Q: Which surface does this antibody Fv cover on its target, the large ribosomal subunit protein bL21 from Neorickettsia?
Target: MLAVVEQGSKQYLVRKGQVISVEKISAEPGKEVEISCVKCVLDEEARPHFGVGTVKAKVLAQERGEKLVIFKKRRRKNSRRRNGHRQYVTILRVTDVTL
Starting design: VH: EVQLVESGGGLIQPGGSLRLSCVVSGFTFDDYSMSWIRQAPGKGLEWVSVIYVKGVTDYADSVKGRFTISRDSSQNTLYLQMNSLRAEDTAVYYCARYYFRFSAWGQGTLVTVSS VL: DIQMTQSPSPLSASVGDRVTITCQASQDVDGRLNWYQQKPGKAPKLLIHDASSLHAGVPSRFSGSGSGTDFTFTISSLQPEDIATYYCQQSNYYPLTFGGGTKVEIK

Structure prediction before any mutation:
């Protein structure tokens, strides 16, 4: 069973057990959340069900994508390359997809 | 400069316990998830466990309930507590830095579970 | 669990040959597919991440491609120091899983 979910400005195709990186969700690591915007669920016969269904996921981590790149490179230049916008992401493991 | 050094392996009887340690240096420990991977003699690689920075964990089914992964930020050390050891747990155990890939590995520590 | 099937295994080739190893996942892994090299008696070493991205310090003769369930690892010109076992590994689903490995030998 697959679902199309929307988080922030992006959509994700997900199924149970999948690890995804999405735009920030306010929740503590270790908590289960319900994805608020489920666009579509494809059932076991691949039939679409629009505007219905439930997707739950466990929060694995709250991270900044640039943070890991910055620390891995650890150079004088780090102080200057961070002039741009940095995006927070939430790492999720999908725990359930239901109609 | 990135270094991961495992220790704590050895010979143990079935049902016994061991604690593995992995001391890291050359990167900021608190910025990375960490993992244990094992390799039985002459066999392939098997993922064992992961721990995220804030302590969220996951385990392979074969070790769930028997093994506990933990981390100590003050000592830059990753641990694997292994209880109720079985012969099939015999392997070289590697610690690795994880973020959707195992970007740095230790040299491994051998655990032998035998009567 | 996601099964990762590598072929061929084993593989024999001559120095200078183009070597190709395939990895098939039992489900779509969304390009979260990594390749590792393990020399005898040593720890694995990351070569390729996210299907096609070369890890820092890895020689350019190593490359990866593919998507969905089907992935390819290539050594453009086999060198003697490339004798090793190569593993694919997926990071899209827990449990994380490795392929069975492909041992590359020199003829």

A: It covers a patch of strands and adjoining loops, where hydrophobic V19, L60 and I91 lie among charged R15, E63 and R93. Binder residues are marked HC (heavy chain) or LC (light chain), and unmarked residues are the target's. Numbering is sequential along each chain. All structures and outcomes here come from computation, not experiment.

Q: The first round is LC Y93→V, in CDR-L3, where the tyrosine rests against R15, G17 and Q18. What is the predicted effect on binding?

A: Neutral: it is about unaltered, so the start remains the running best. Valine keeps G17 and Q18 but loses R15, which suggests the ring's reach to R15 adds little.

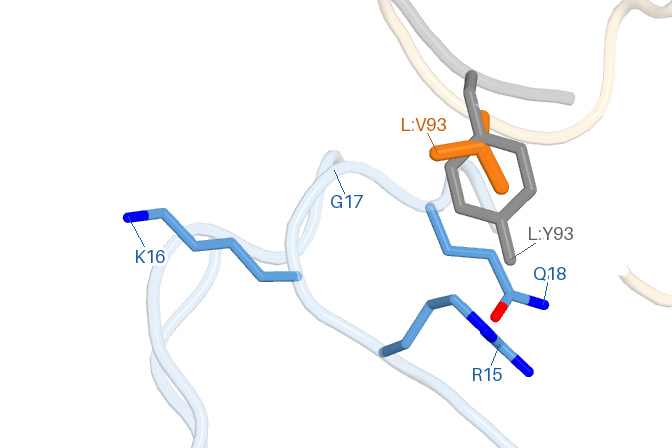
LC Y93→V beside target R15, G17 and Q18, with the old side chain gray, the new one orange and target residues blue. These views use one predicted model apiece and draw its polar contacts as dashes; a bond that most other predictions lack is treated as absent in the text.

Q: LC Y93→W replaces the same tyrosine. Is the target predicted to be bound less tightly?

A: Yes, far less tightly. No reliable binding arrangement emerges. The larger ring might not fit beside G17 and Q18, but there are no contacts to confirm that.

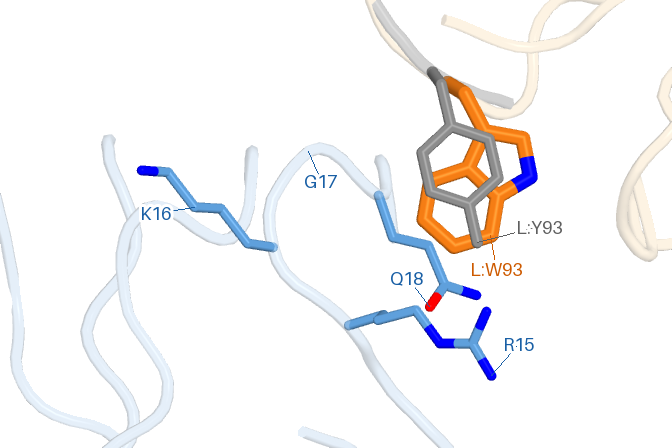
LC Y93→W with target R15, K16, G17 and Q18.

Q: I only have budget for predicted improvements. Does LC Y93→L, at that same spot, qualify?

A: It doesn't; predicted binding drops steeply, and the docking is again uncertain. Size alone cannot be the reason, since leucine falls between valine and tyrosine. Shape may matter, but the pattern is unexplained. Tyrosine stays.

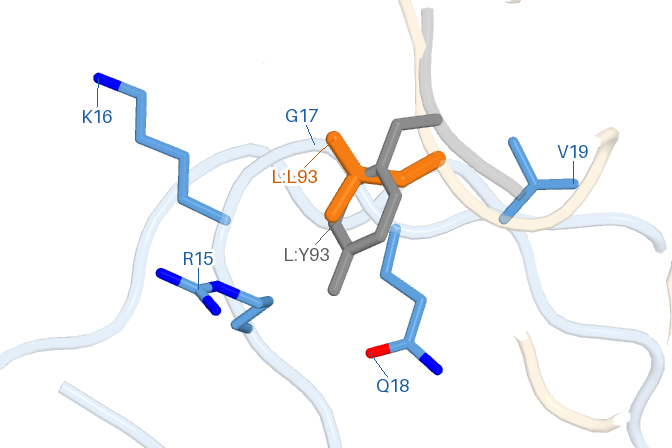
LC Y93→L with target residues R15 through V19.

Q: HC R101, in CDR-H3, has no stable contact with the target. How does HC R101→A fare?

A: Very unfavourably: predicted binding suffers badly, and the complex cannot be placed with confidence. The contacts don't explain this, though the arginine might support the loop's shape or charge balance. It is retained.

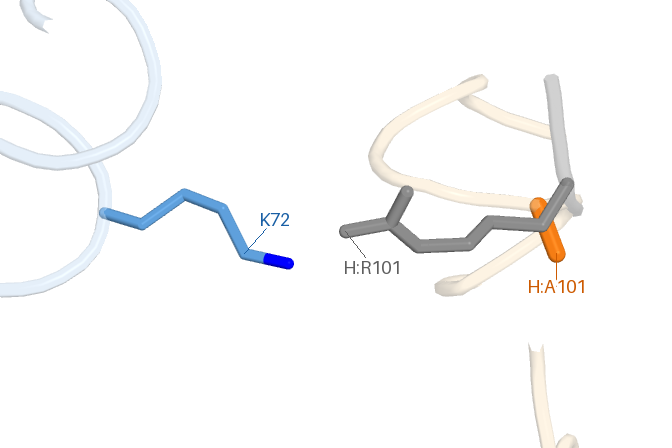
HC R101→A laid onto the earlier design's pose, with target K72.

Q: HC D58, in CDR-H2, forms a salt bridge with R93. Is binding expected to weaken after HC D58→A?

A: Yes, so the swap is dropped. Alanine makes no lasting contact. Elsewhere LC N92 settles against Q18, and LC R32 loses its hydrogen bond to the V19 backbone. Removing the charged partner of R93 is the likely cost.

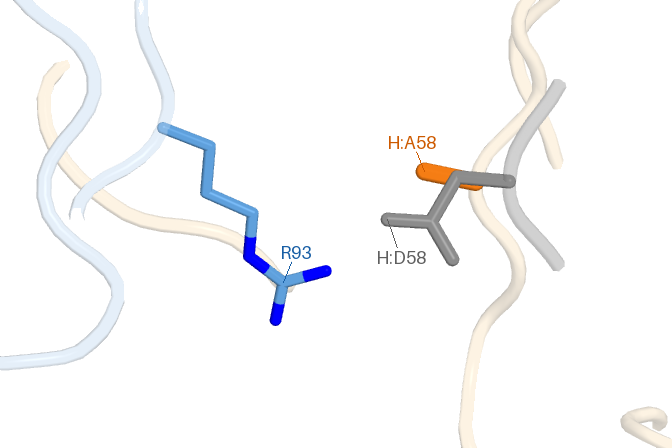
HC D58→A with target R93.

Q: HC T28, in CDR-H1, holds no steady contact. Does HC T28→I earn a place in the budget?

A: It doesn't; predicted binding is flat. The pose moves, but isoleucine also stays unengaged, so its extra hydrophobic surface apparently finds nothing to bury against.

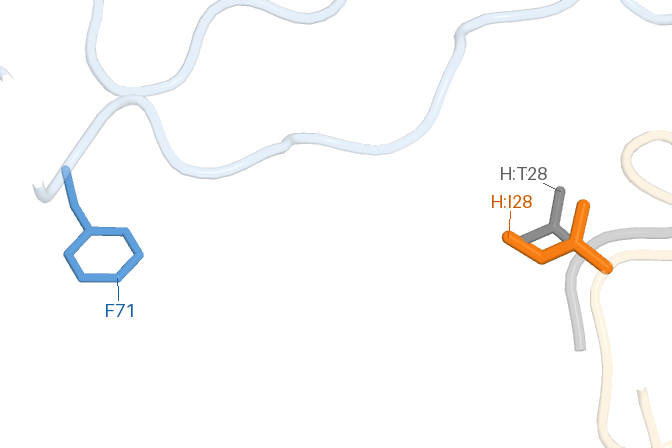
HC T28→I with target F71.

Q: LC S91, in CDR-L3, only grazes V19. What does LC S91→N do?

A: Predicted binding is essentially unchanged. Asparagine grazes V19 too, and its amide finds no partner on the target. The starting design is still the running best.

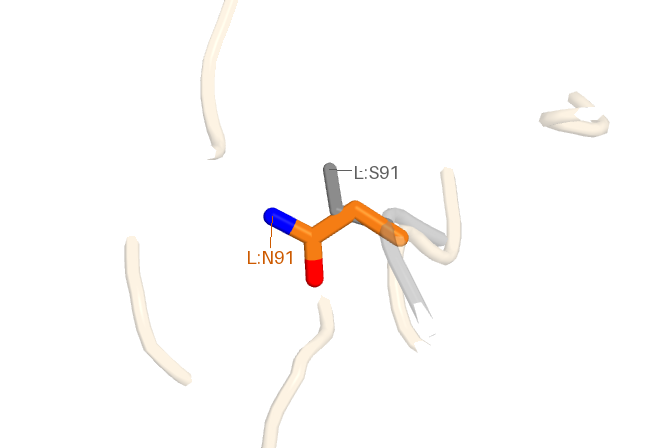
LC S91→N, with no target residue close enough to be drawn.

Q: HC Y99, in CDR-H3, lies against E63. Is the modelled hold looser after HC Y99→I?

A: Yes, looser, and tyrosine stays. Isoleucine loses steady contact with the target, although HC T57 gains a backbone hydrogen bond to K58. The shorter, branched side chain probably cannot span the gap that the ring does.

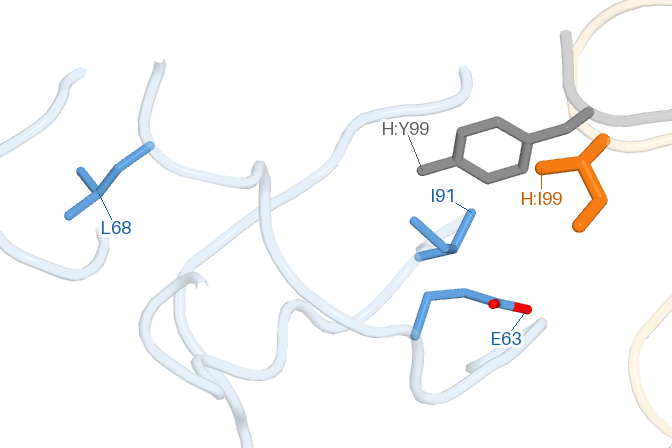
HC Y99→I with target E63, L68 and I91.

Q: Back to HC D58 and its salt bridge with R93. Is HC D58→E worth funding?

A: It is; predicted binding goes up, making this the running best. Glutamate pairs with both K58 and R93 and lies against L60 and R93. HC T57 gains a backbone hydrogen bond to K58, while HC Y99 leaves E63. Given the alanine result, the site seems to favour an acid, and the extra methylene probably improves its reach.

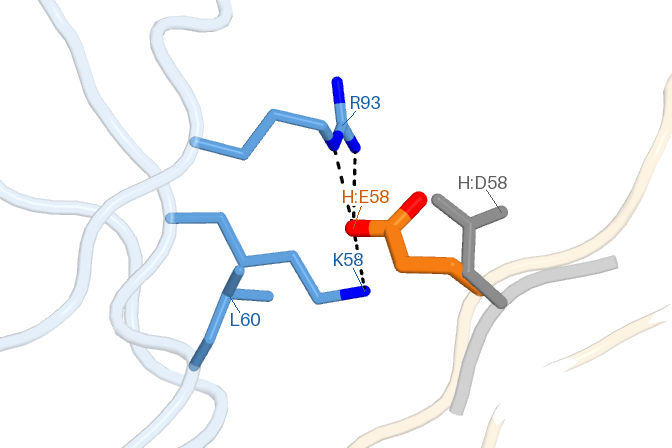
HC D58→E with target K58, L60 and R93.

Q: HC Y32, in CDR-H1, makes no consistent contact. How would you characterise HC Y32→R?

A: Favourable: predicted binding improves, and the swap joins the running best. Arginine forms a salt bridge with E63 and a hydrogen bond to the R64 backbone, despite the like charge of R86 nearby.

The pose also shifts. HC S33 hydrogen-bonds to E63, HC F100 meets S21, and HC R101 pairs with E66. In exchange, HC E58 lets go of K58 and L60, and HC T57 loses K58. Engaging the acidic E63 and E66 plausibly outweighs those losses.

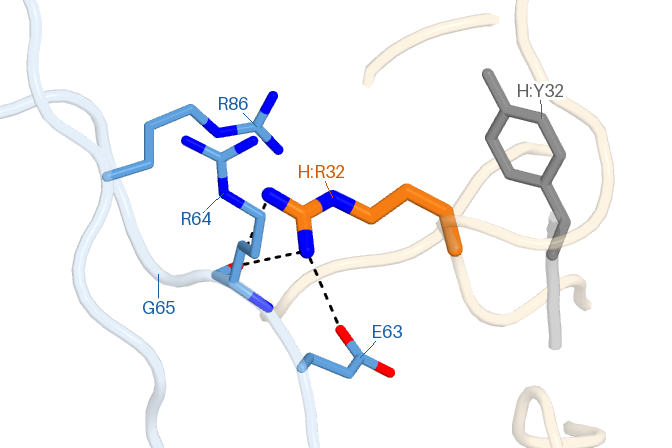
HC Y32→R with target E63, R64, G65 and R86.

Q: LC D30, in CDR-L1, now hydrogen-bonds to Q18. Does LC D30→G weaken predicted binding?

A: No, it is about equally tight, and the running best stands. Glycine gives up the bond, while HC Y99 gains contact with I91. Either the bond is worth little or the new packing offsets it.

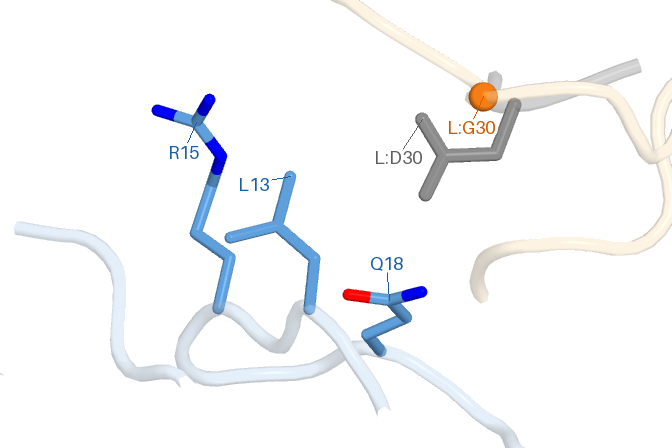
LC D30→G with target L13, R15 and Q18.

Q: HC K54, in CDR-H2, sits against P29. Does HC K54→Q qualify for the budget?

A: It qualifies; predicted binding rises, and the swap is carried forward. Glutamine keeps P29, adds contact with Q62 and hydrogen-bonds to that residue's backbone. HC R32 also gains a bond to the G65 backbone. A neutral amide, able to donate and accept hydrogen bonds, seems to suit this strand better than lysine's charged tip.

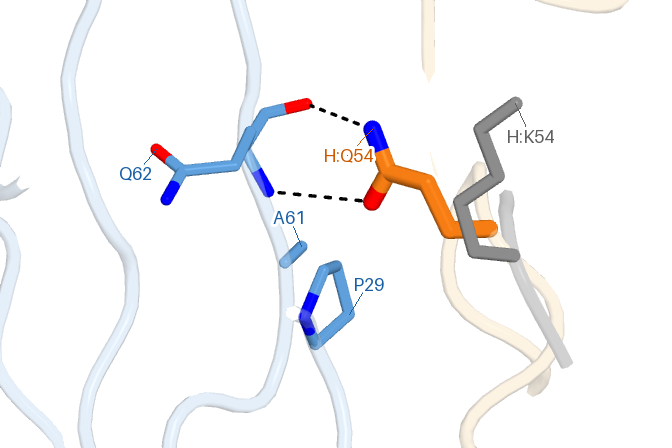
HC K54→Q with target P29, A61 and Q62.

Q: LC N92, in CDR-L3, touches and hydrogen-bonds to Q18, and its backbone bonds to that of V19. What is the effect of LC N92→Q?

A: Neutral in the prediction, so asparagine stays. Glutamine loses the hydrogen bond to Q18 but keeps the packing and the backbone link, and HC Y99 picks up I91. The backbone link needs no particular side chain, which may explain the tolerance.

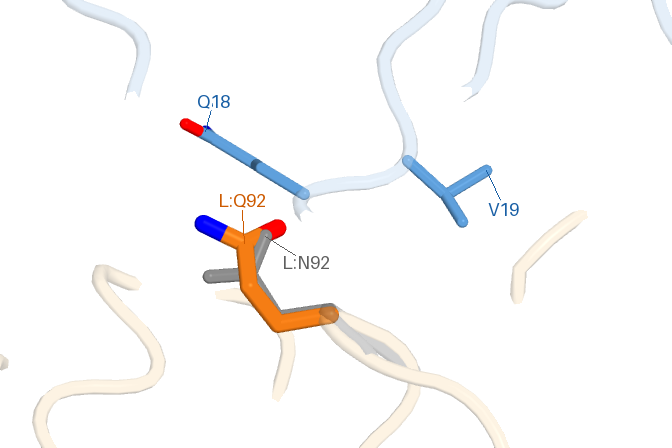
LC N92→Q with target Q18 and V19.

Q: HC Y99 now hydrogen-bonds to S21 and rests on E63 and E66. Is the target expected to be held less tightly after HC Y99→V?

A: Yes, less tightly, so the swap is discarded. Valine keeps none of those contacts. HC F100 also loses I20, and LC D28 its salt bridge with R15, while LC R32 regains the V19 backbone and LC Y93 regains R15. Like isoleucine, valine seems too short for this position.

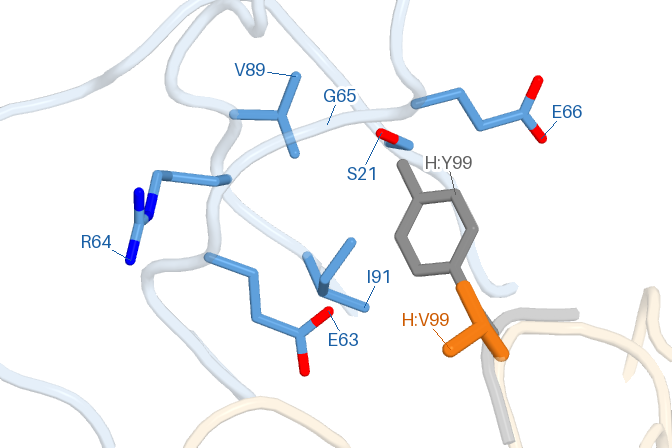
HC Y99→V with target S21, E63, E66, V89 and I91.

Q: HC V56, in CDR-H2, nestles against P29 and L60. Should I spend on HC V56→I?

A: No; computed binding is level. Isoleucine keeps those contacts and adds G30. Valine apparently covers the useful hydrophobic surface already, and it stays.

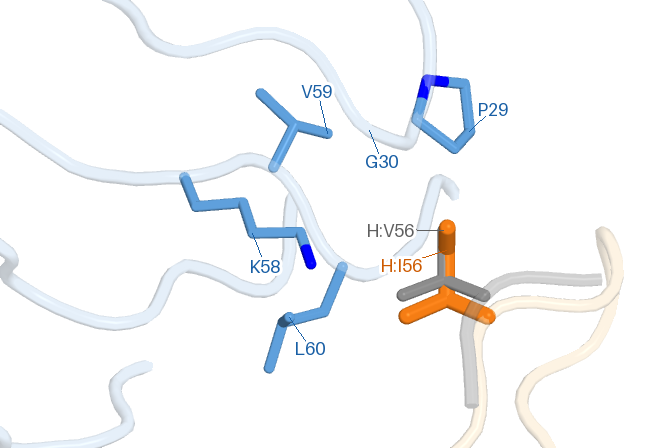
HC V56→I with target P29, G30 and L60.

Q: HC D31, in CDR-H1, has a salt bridge with R86. What follows from HC D31→H?

A: Little change in predicted binding, and the swap is not kept. Histidine makes no persistent contact, so the bridge appears dispensable, perhaps because water competes for it.

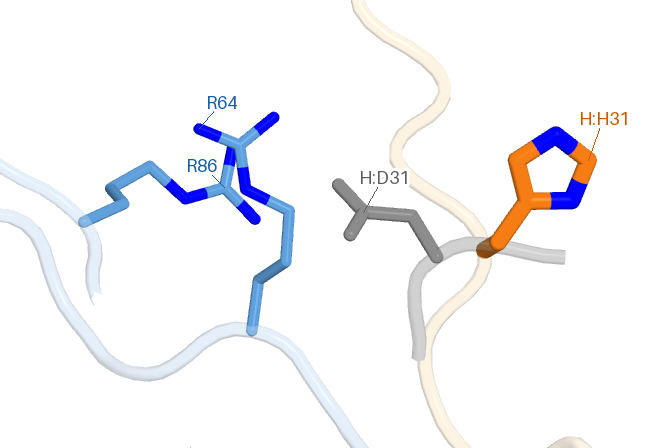
HC D31→H with target R64 and R86.

Q: LC R32, in CDR-L1, now just brushes S21. Is modelled binding weaker after LC R32→N?

A: No, it is about the same, so the running best holds. Asparagine brushes V19 instead, and HC Y99 contacts I91. In this pose the arginine seems to contribute little.

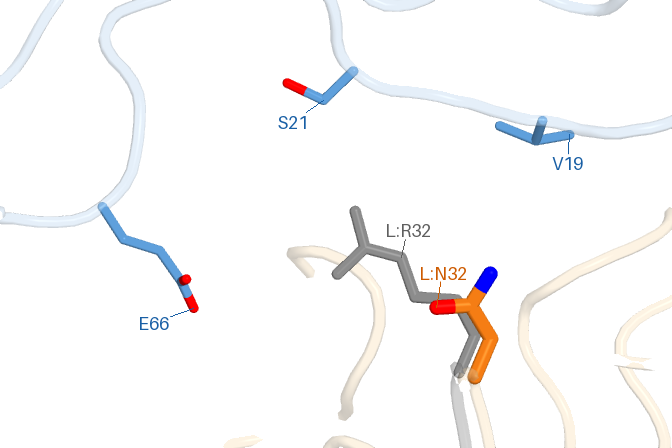
LC R32→N with target V19, S21 and E66.

Q: HC Y99 still bonds to S21 and lies on E63 and E66. Does HC Y99→F make the budget?

A: It doesn't; predicted binding is flat. Phenylalanine loses the S21 bond, keeps E63 and E66, and adds V89 and I91, while HC D31 loses its bridge to R86. Set beside isoleucine and valine, this suggests that the aromatic ring matters more than the hydroxyl.

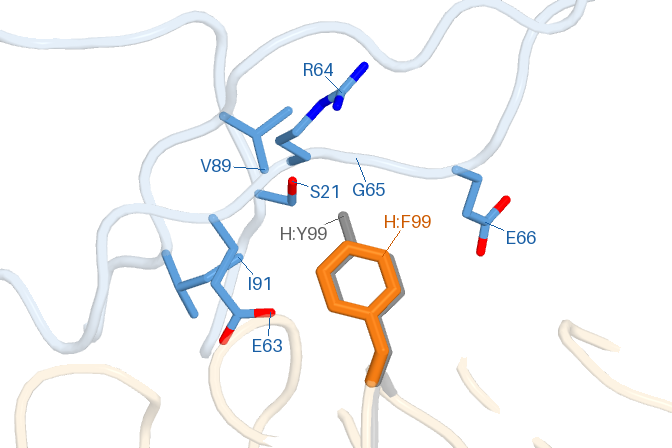
HC Y99→F with target S21, E63, E66, V89 and I91.

Q: Which design is best overall?

A: The one carrying HC Y32→R + HC K54→Q + HC D58→E. It is predicted to bind far better than the start, with a confidently modelled interface.
Final design: VH: EVQLVESGGGLIQPGGSLRLSCVVSGFTFDDRSMSWIRQAPGKGLEWVSVIYVQGVTEYADSVKGRFTISRDSSQNTLYLQMNSLRAEDTAVYYCARYYFRFSAWGQGTLVTVSS VL: DIQMTQSPSPLSASVGDRVTITCQASQDVDGRLNWYQQKPGKAPKLLIHDASSLHAGVPSRFSGSGSGTDFTFTISSLQPEDIATYYCQQSNYYPLTFGGGTKVEIK

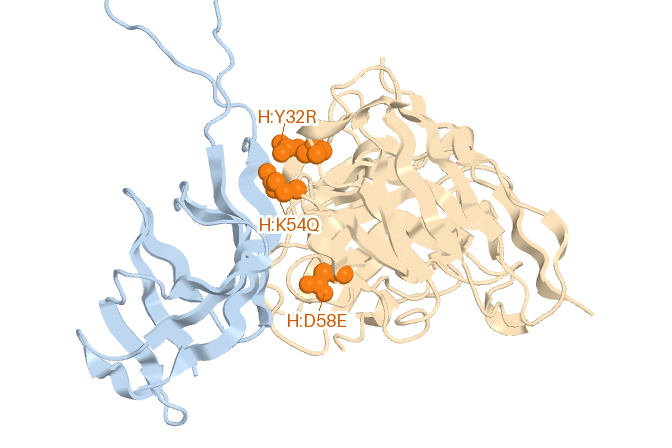
The whole final complex, with the target pale blue, the binder pale orange and side chains that differ from the start as orange spheres.

Q: So what does this target want from a binder?

A: The predictions favour charges matched to its surface: glutamate at HC 58 for R93, arginine at HC 32 for E63 and the nearby backbone, and arginine at HC 101, which ends up paired with E66. They also favour glutamine at HC 54 for the Q62 backbone and an aromatic ring at HC 99.

Hydrophobic cover comes from HC Y52 on L60 and I91, HC F100 on V19 and I91, and LC Y94 on V19, though none of these is tested by a swap. Valine or isoleucine serves at HC 56, and tyrosine or valine at LC 93, while LC 92 supplies a backbone link to V19.

The predictions argue against alanine at HC 58 or HC 101, valine or isoleucine at HC 99, and tryptophan or leucine at LC 93. The side-chain polar contacts of HC D31, LC D30 and LC N92 each look expendable.